User: The target is a sulfotransferase family protein from Palleronia caenipelagi.

Target sequence: MDGAPDVPGYIFPNGRRILFVHIPKAAGTSVEIALRRQAAEFLFDAKFHSVPERTTRVSAQHLHTAALNRLVLPGFFNYSFVITRHPVDRLVSEFRFRRGLLPASRRATGVRGLGREPAEFSAWLTYALRAVQKTPWAFDNHLRPQFHFAYPNAQVFRLEDGLEPVWQALSEQSGIAIAPPAKRHQTSRVAPVEVSPEDRARIVAHYAEDMERFGYE

Starting binder: MKDILDDVYDLVVELRKQGKGFEEMFPIVKEFMEKNHSDEYEITDDNVKSVLLLVLKQIQEDE

Computed backbone of the complex, before any changes:
Amino acid sequence: MDGAPDVPGYIFPNGRRILFVHIPKAAGTSVEIALRRQAAEFLFDAKFHSVPERTTRVSAQHLHTAALNRLVLPGFFNYSFVITRHPVDRLVSEFRFRRGLLPASRRATGVRGLGREPAEFSAWLTYALRAVQKTPWAFDNHLRPQFHFAYPNAQVFRLEDGLEPVWQALSEQSGIAIAPPAKRHQTSRVAPVEVSPEDRARIVAHYAEDMERFGYE
Amino acid sequence: MKDILDDVYDLVVELRKQGKGFEEMFPIVKEFMEKNHSDEYEITDDNVKSVLLLVLKQIQEDE
Repeated sequence: MDGAPDVPGYIFPNGRRILFVHIPKAAGTSVEIALRRQAAEFLFDAKFHSVPERTTRVSAQHLHTAALNRLVLPGFFNYSFVITRHPVDRLVSEFRFRRGLLPASRRATGVRGLGREPAEFSAWLTYALRAVQKTPWAFDNHLRPQFHFAYPNAQVFRLEDGLEPVWQALSEQSGIAIAPPAKRHQTSRVAPVEVSPEDRARIVAHYAEDMERFGYE
Repeated sequence: MKDILDDVYDLVVELRKQGKGFEEMFPIVKEFMEKNHSDEYEITDDNVKSVLLLVLKQIQEDE
């Protein structure tokens, strides 16, 4: 099962077709694992070609709505959904993820021309916001505003409301029991992040549309 | 867009009249989509399959 592709599209044995519009850093990995365990087919594999004329250069499971609209036929999936997360928590999650990467893996994210990625959160925030200004898909879409993943007719879940509604909806829509994967307890080696009031305000301002659209404060 | 399913419907009806099965139709439909709909879509095997599944279902319902 570790060879299962990272994809947005899932077809189940009974023919039901589910699209997970995976907002990065909003609990998507556990949901993908649960879907992959039960799906019969996987659609829109991460085989995107990167050429100058291409509109996206991201992992297939991290495709935002504009990219998905170039791939997915309207009406093909009978159910689609997104999971959102508070923008401050989401950005801190990306920082902690980046701090845990080996240096070679950081280069694989495609962020170029900005110098060395800072280790301290406030400096990193400045670096990251500049990176996405230059390259909207920087960090494999992990920092793209969540409202860019607002897919037509997709059901919206907030991570802060818990994942039980997600498991329930997926079981109903797939016709197969979809359960959370067994949790693996893992202690992060990355130090806790202190977000100053100034940095919080910068994050909230940058993601103001997400704050309003998804009811975050 | 809406036109892609209509266009492929007409093509598949014709290919079925010629006795072509799914395997023979797939590359023909893919080339058609690449030629006529690549402005709208990044044509991949998966969206060719999606179009064919939707179109074949609709043809079957119409018969």

All structures and binding outcomes here are computed predictions, with no experiment behind them.

Is E40W expected to increase the binder's affinity for the target?

Expert: No, a large decrease is expected. E40, in the binder's second helix, only grazes target N69 and R70. With tryptophan there, the binder cannot be placed reliably on the target. Trading a charged side chain for a bulky aromatic one may be unfavorable at the edge of the interface, but the faint original contacts do not explain so large a loss. The starting design remains the parent.

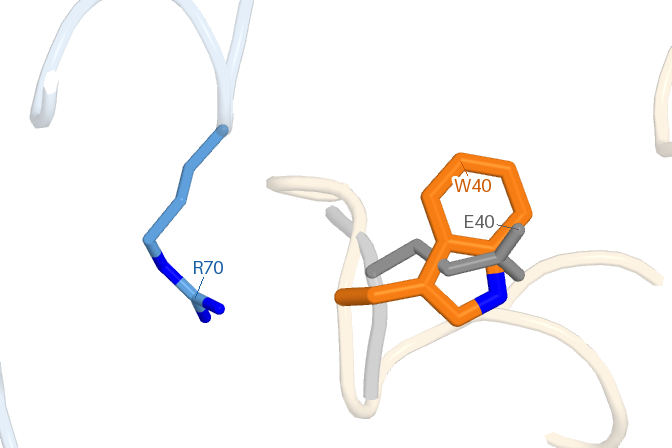
E40W is shown near target R70, with the mutant laid onto the parent's pose, the old side chain in gray, the new one in orange and the target residue in blue. The close-ups each come from a single predicted structure, whose polar contacts are dashed; the text goes by what most predictions agree on, which may be fewer bonds.

User: Does E40Q/T44W make this a better or a worse binder?

Expert: A far worse one, by prediction, so neither mutation is kept. Q40 brushes target N69 and R70 just as E40 does. Binder T44, in the loop before the third helix, hardly reaches target F44 and L71, whereas W44 lies against both and against target T56.

The binder also shifts: its E42 gains a salt bridge to target R70, while its L53 loses contact with target F76. The large ring may win local contacts at the expense of the overall fit, though this pair alone cannot separate the two mutations.

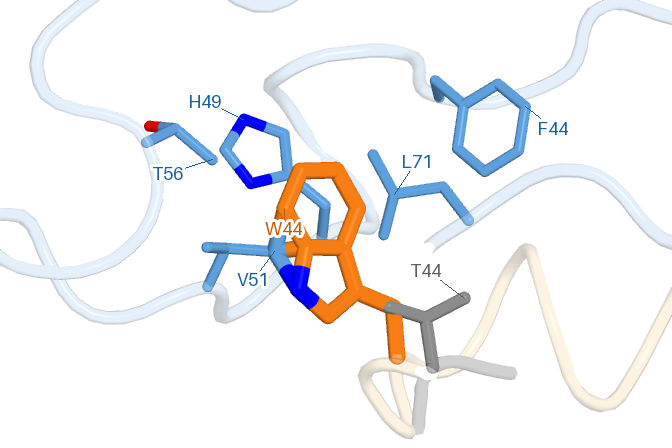
T44W is shown with target F44, H49, V51, T56 and L71.

User: If E40L goes into the binder, is the complex more or less stable?

Expert: It is predicted to be much less stable. The light contact of E40 with target N69 and R70 gives way to a model with no dependable binding position. Leucine is smaller than tryptophan and also fares badly, which suggests that hydrophobic character matters here more than bulk alone. The parent is unchanged.

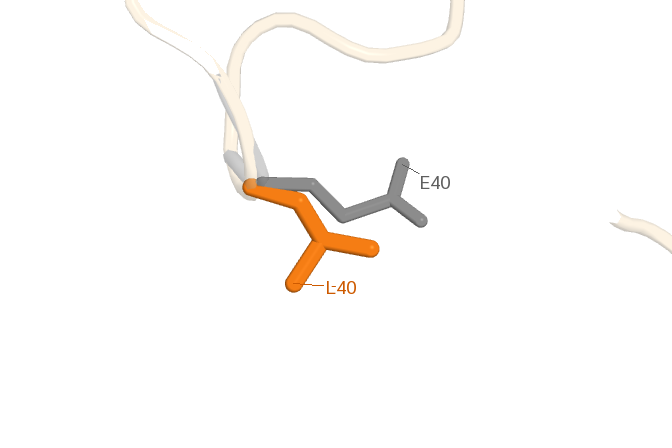
E40L is shown with no target residue close enough to be drawn.

User: Compare D46W/S50A with the parent: which binds more tightly?

Expert: The parent does, by a wide predicted margin. Both positions are in the binder's third helix. D46 rests against target L43 and F44 and hydrogen bonds to the F44 backbone, while S50 sits against target F76. The mutant has no trustworthy placement, so its contacts cannot be read. Tryptophan cannot accept a hydrogen bond as aspartate does, which is a plausible cause, but S50A may contribute too.

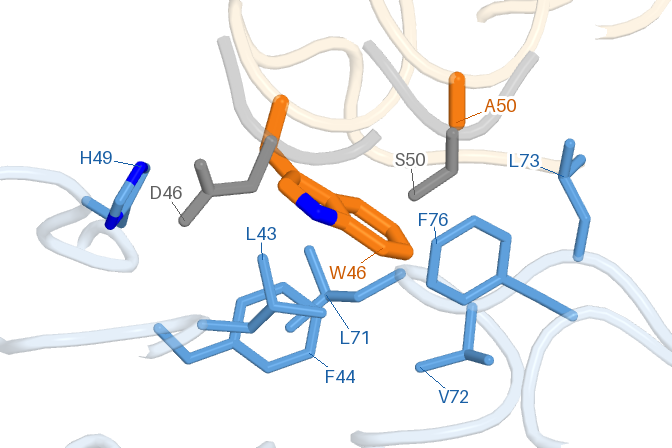
D46W/S50A is shown with target residues including L43, F44, L73 and F76.

User: Is L54Y expected to raise the affinity?

Expert: No, a steep drop is expected. L54, further along the binder's third helix, makes a hydrophobic contact with target F76, and the tyrosine mutant finds no convincing binding mode. An aromatic ring can pair well with phenylalanine, but this site may not accommodate a rigid ring or its polar hydroxyl.

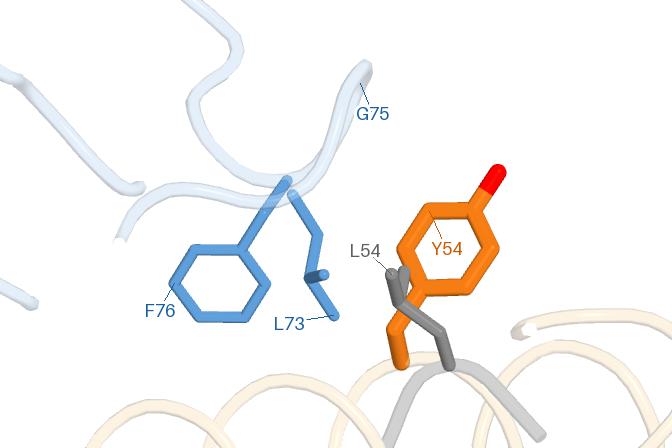
L54Y is shown with target L73, G75 and F76.

User: Is the binder better or worse with D46E?

Expert: Much worse, according to the prediction. The parent's D46 contacts target L43 and F44 and bonds to the F44 backbone, whereas the mutant's position on the target is uncertain. Glutamate keeps the charge and adds just a methylene group, so the likely lesson is that the reach of the side chain matters. The starting design is still the parent.

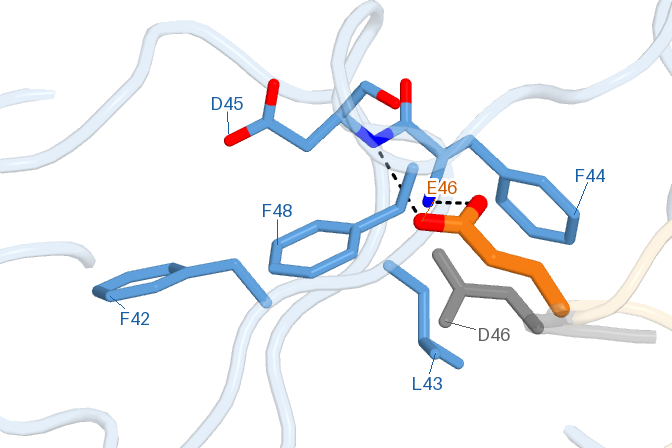
D46E is shown with target F42, L43, F44, D45 and F48.

User: Would L53M/L54M make the complex more or less stable?

Expert: More stable, as modelled, and this mutant becomes the parent. Both leucines of the third helix lean on target F76. The methionines keep that contact, with M53 also reaching target I11 and M54 reaching target G75. Elsewhere, binder E40 gains a backbone hydrogen bond to target R70, and binder Y41 stops packing against that arginine.

Methionine is still hydrophobic, but longer, unbranched and more flexible, so it may follow the surface around F76 more closely. Neither mutation can take the credit alone.

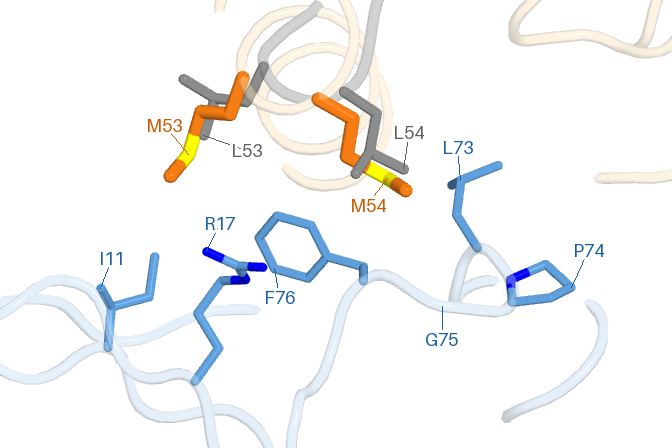
L53M/L54M is shown with target I11, R17, L73, P74, G75 and F76.

User: Which holds the target more tightly, this parent or its V51A mutant?

Expert: The V51A mutant is predicted to, and it is carried forward, making the parent V51A/L53M/L54M. In the binder's third helix, V51 presses against target L73, while A51 only skims it. However, binder N47 and M54 now pack against L73, and binder Y41 regains its contact with target R70.

Removing the branched valine probably lets its neighbors settle around the target leucine. Alanine also favors helices more than valine does, which may help.

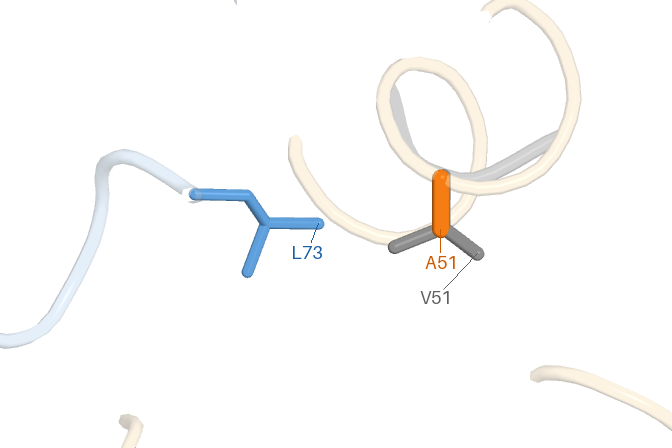
V51A is shown with target L73.

User: On this parent, is D46E expected to increase affinity?

Expert: No, a large decrease is again expected. This time the contacts can be read: E46 still lies against target L43 and F44, but the hydrogen bond to the F44 backbone is gone. Binder N47 also loses its packing against F44. This supports the inference that the shorter aspartate places its carboxylate where the target backbone can use it, and that charge alone is no substitute.

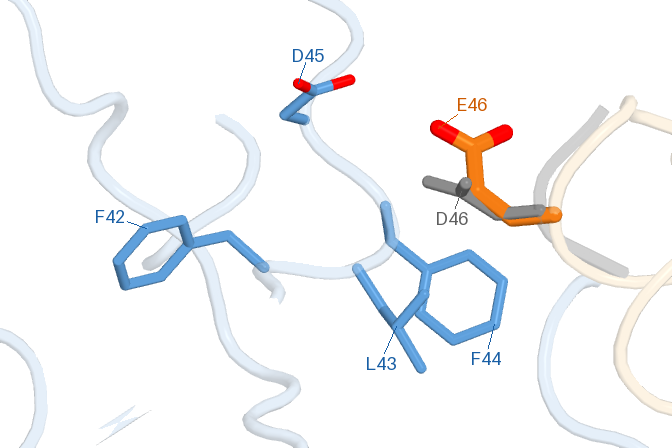
D46E is shown with target F42, L43, F44 and D45.

User: Does E42H/D46W give a better or a worse binder?

Expert: A far worse binder is predicted. E42, in the binder's loop, forms a backbone-to-backbone hydrogen bond with target R70 and contacts target L71. H42 preserves these and adds further hydrogen bonding and packing with R70. W46 lies against target F44, V72 and F76, giving up the L43 contact and the bond to the F44 backbone.

Binder N47 also comes away from target F44, and the salt bridge between binder K49 and target E41 breaks. The losses cluster around position 46, which points toward the tryptophan without isolating it.

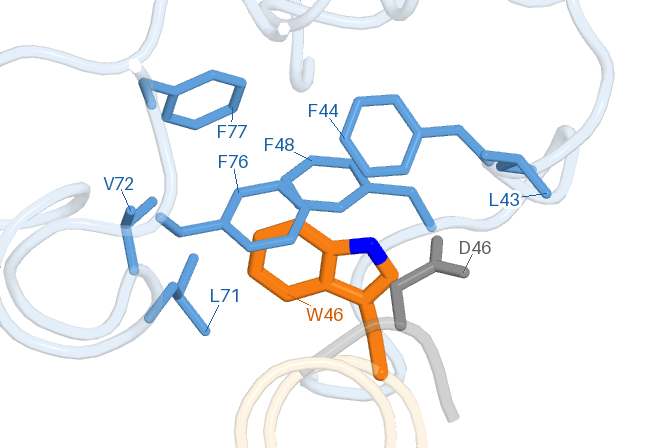
D46W is shown with target residues including L43, F44, V72 and F76.

User: With E40L/Y41Q in the binder, would the complex be more or less stable?

Expert: Far less stable, the prediction says. In the parent, E40 lightly touches target N69 and R70, and the loop residue Y41 lies across target R70 and L73. The mutant yields no reliable arrangement of the complex. Glutamine lacks the broad packing face of tyrosine, but E40L alone is already very damaging in the starting design, so the cost of Y41Q remains unknown.

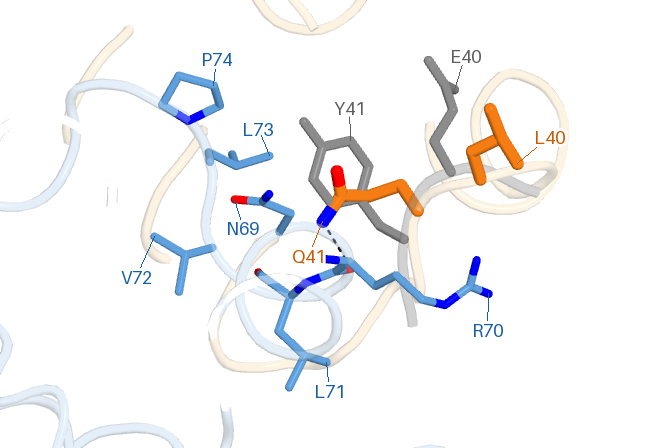
E40L/Y41Q is shown with target N69, R70, L71, V72, L73 and P74.

User: Compare E40Q alone with the parent: which binds more tightly?

Expert: Neither; their predicted binding is about equal, and the parent stays. Where E40 only grazes target N69 and R70, Q40 makes a backbone hydrogen bond to R70, and binder E42 picks up a contact with target P52. These additions bring no clear benefit.

The negative charge at position 40 therefore seems dispensable. This also casts suspicion on T44W in the earlier E40Q/T44W mutant, although that one has a different parent.

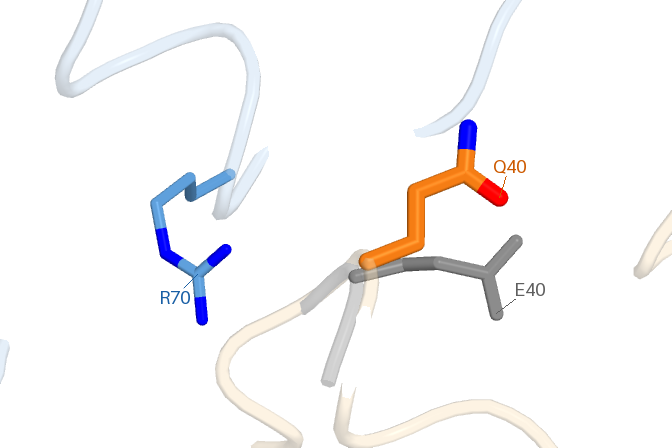
E40Q is shown with target R70.

User: Is higher affinity expected from E40K/M54F?

Expert: No, a decrease is expected. K40 keeps only a faint contact with target R70. M54 spans target L73 and F76, whereas F54 engages just F76. Binder L5 gains a contact with target L73, but binder D39 loses its backbone hydrogen bond to target R70.

As with tyrosine, a stiff ring at position 54 may fit less well than an aliphatic chain. The lysine could also disturb the region around R70, and the two effects cannot be separated.

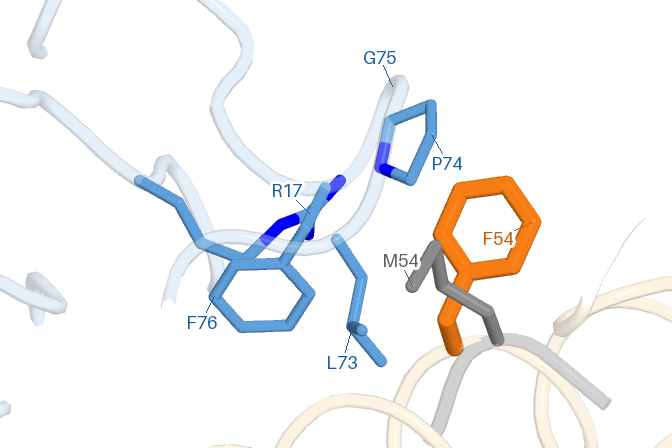
M54F is shown with target R17, L73, P74, G75 and F76.

User: Does N47S/M53I turn the parent into a better or a worse binder?

Expert: A worse one, as computed. N47, early in the binder's third helix, hydrogen bonds to the backbone of target L71 and nestles against target F44 and L73. S47 keeps the bond but loses the packing. I53 contacts target F76, as M53 does in this parent. Serine seems too small to do both of the asparagine's jobs, though the branched isoleucine may share the blame.

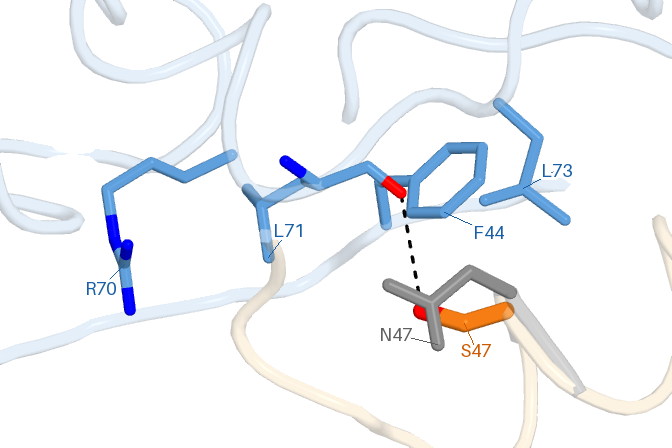
N47S is shown with target F44, R70, L71 and L73.

User: If V13K/E40R goes in, is the complex more or less stable?

Expert: It is predicted to be about equally stable, so the parent is retained. Position 13, in the binder's first helix, has no consistent contact with the target as either valine or lysine. R40 replaces the glancing contacts of E40 with a backbone hydrogen bond to target R70. Even a reversed charge appears tolerable at position 40, consistent with a site that accepts a range of polar side chains.

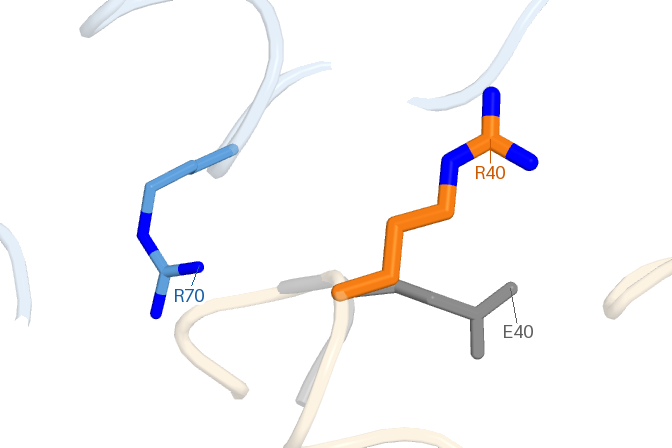
E40R is shown with target R70.

User: Which design comes out best overall, and what does this target want from a binder?

Expert: The best is V51A/L53M/L54M, which is predicted to bind far better than the starting design and has a confidently modelled interface.

Final binder: MKDILDDVYDLVVELRKQGKGFEEMFPIVKEFMEKNHSDEYEITDDNVKSALMMVLKQIQEDE

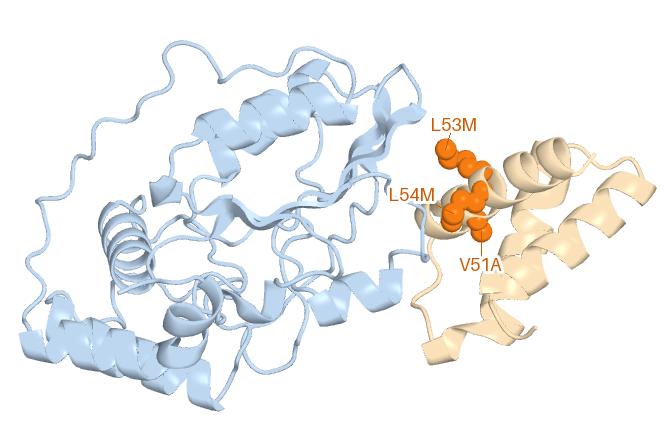
The whole final complex is shown with the target in pale blue, the binder in pale orange and the side chains of V51A/L53M/L54M as orange spheres.

The predictions favor a binder that covers the hydrophobic surface formed by target L43, F44, L71, L73 and F76 while hydrogen bonding to the backbone there. The binder's third helix carries much of this. Position 46 favors the short aspartate, which bonds to the backbone of target F44. Asparagine at 47 combines packing with a bond to the backbone of target L71. Binder K49 pairs with target E41, and binder S50 sits against target F76. A small alanine is favored at 51, apparently leaving room around target L73, and flexible methionines are favored as a pair at 53 and 54, over F76.

Outside that helix, binder D39 and E42 hold target R70 through their backbones, binder Y41 covers target R70 and L73, and binder I4 also meets L73. These residues, like K49 and S50, are never changed alone, so their importance is inferred from their contacts. Binder position 40 accepts glutamate, glutamine or arginine.

The predictions argue against hydrophobic residues at binder position 40, longer or bulkier ones at 46 and aromatic rings at 54. Less certainly, since the evidence comes only from paired mutations, they also disfavor tryptophan at 44 and serine at 47.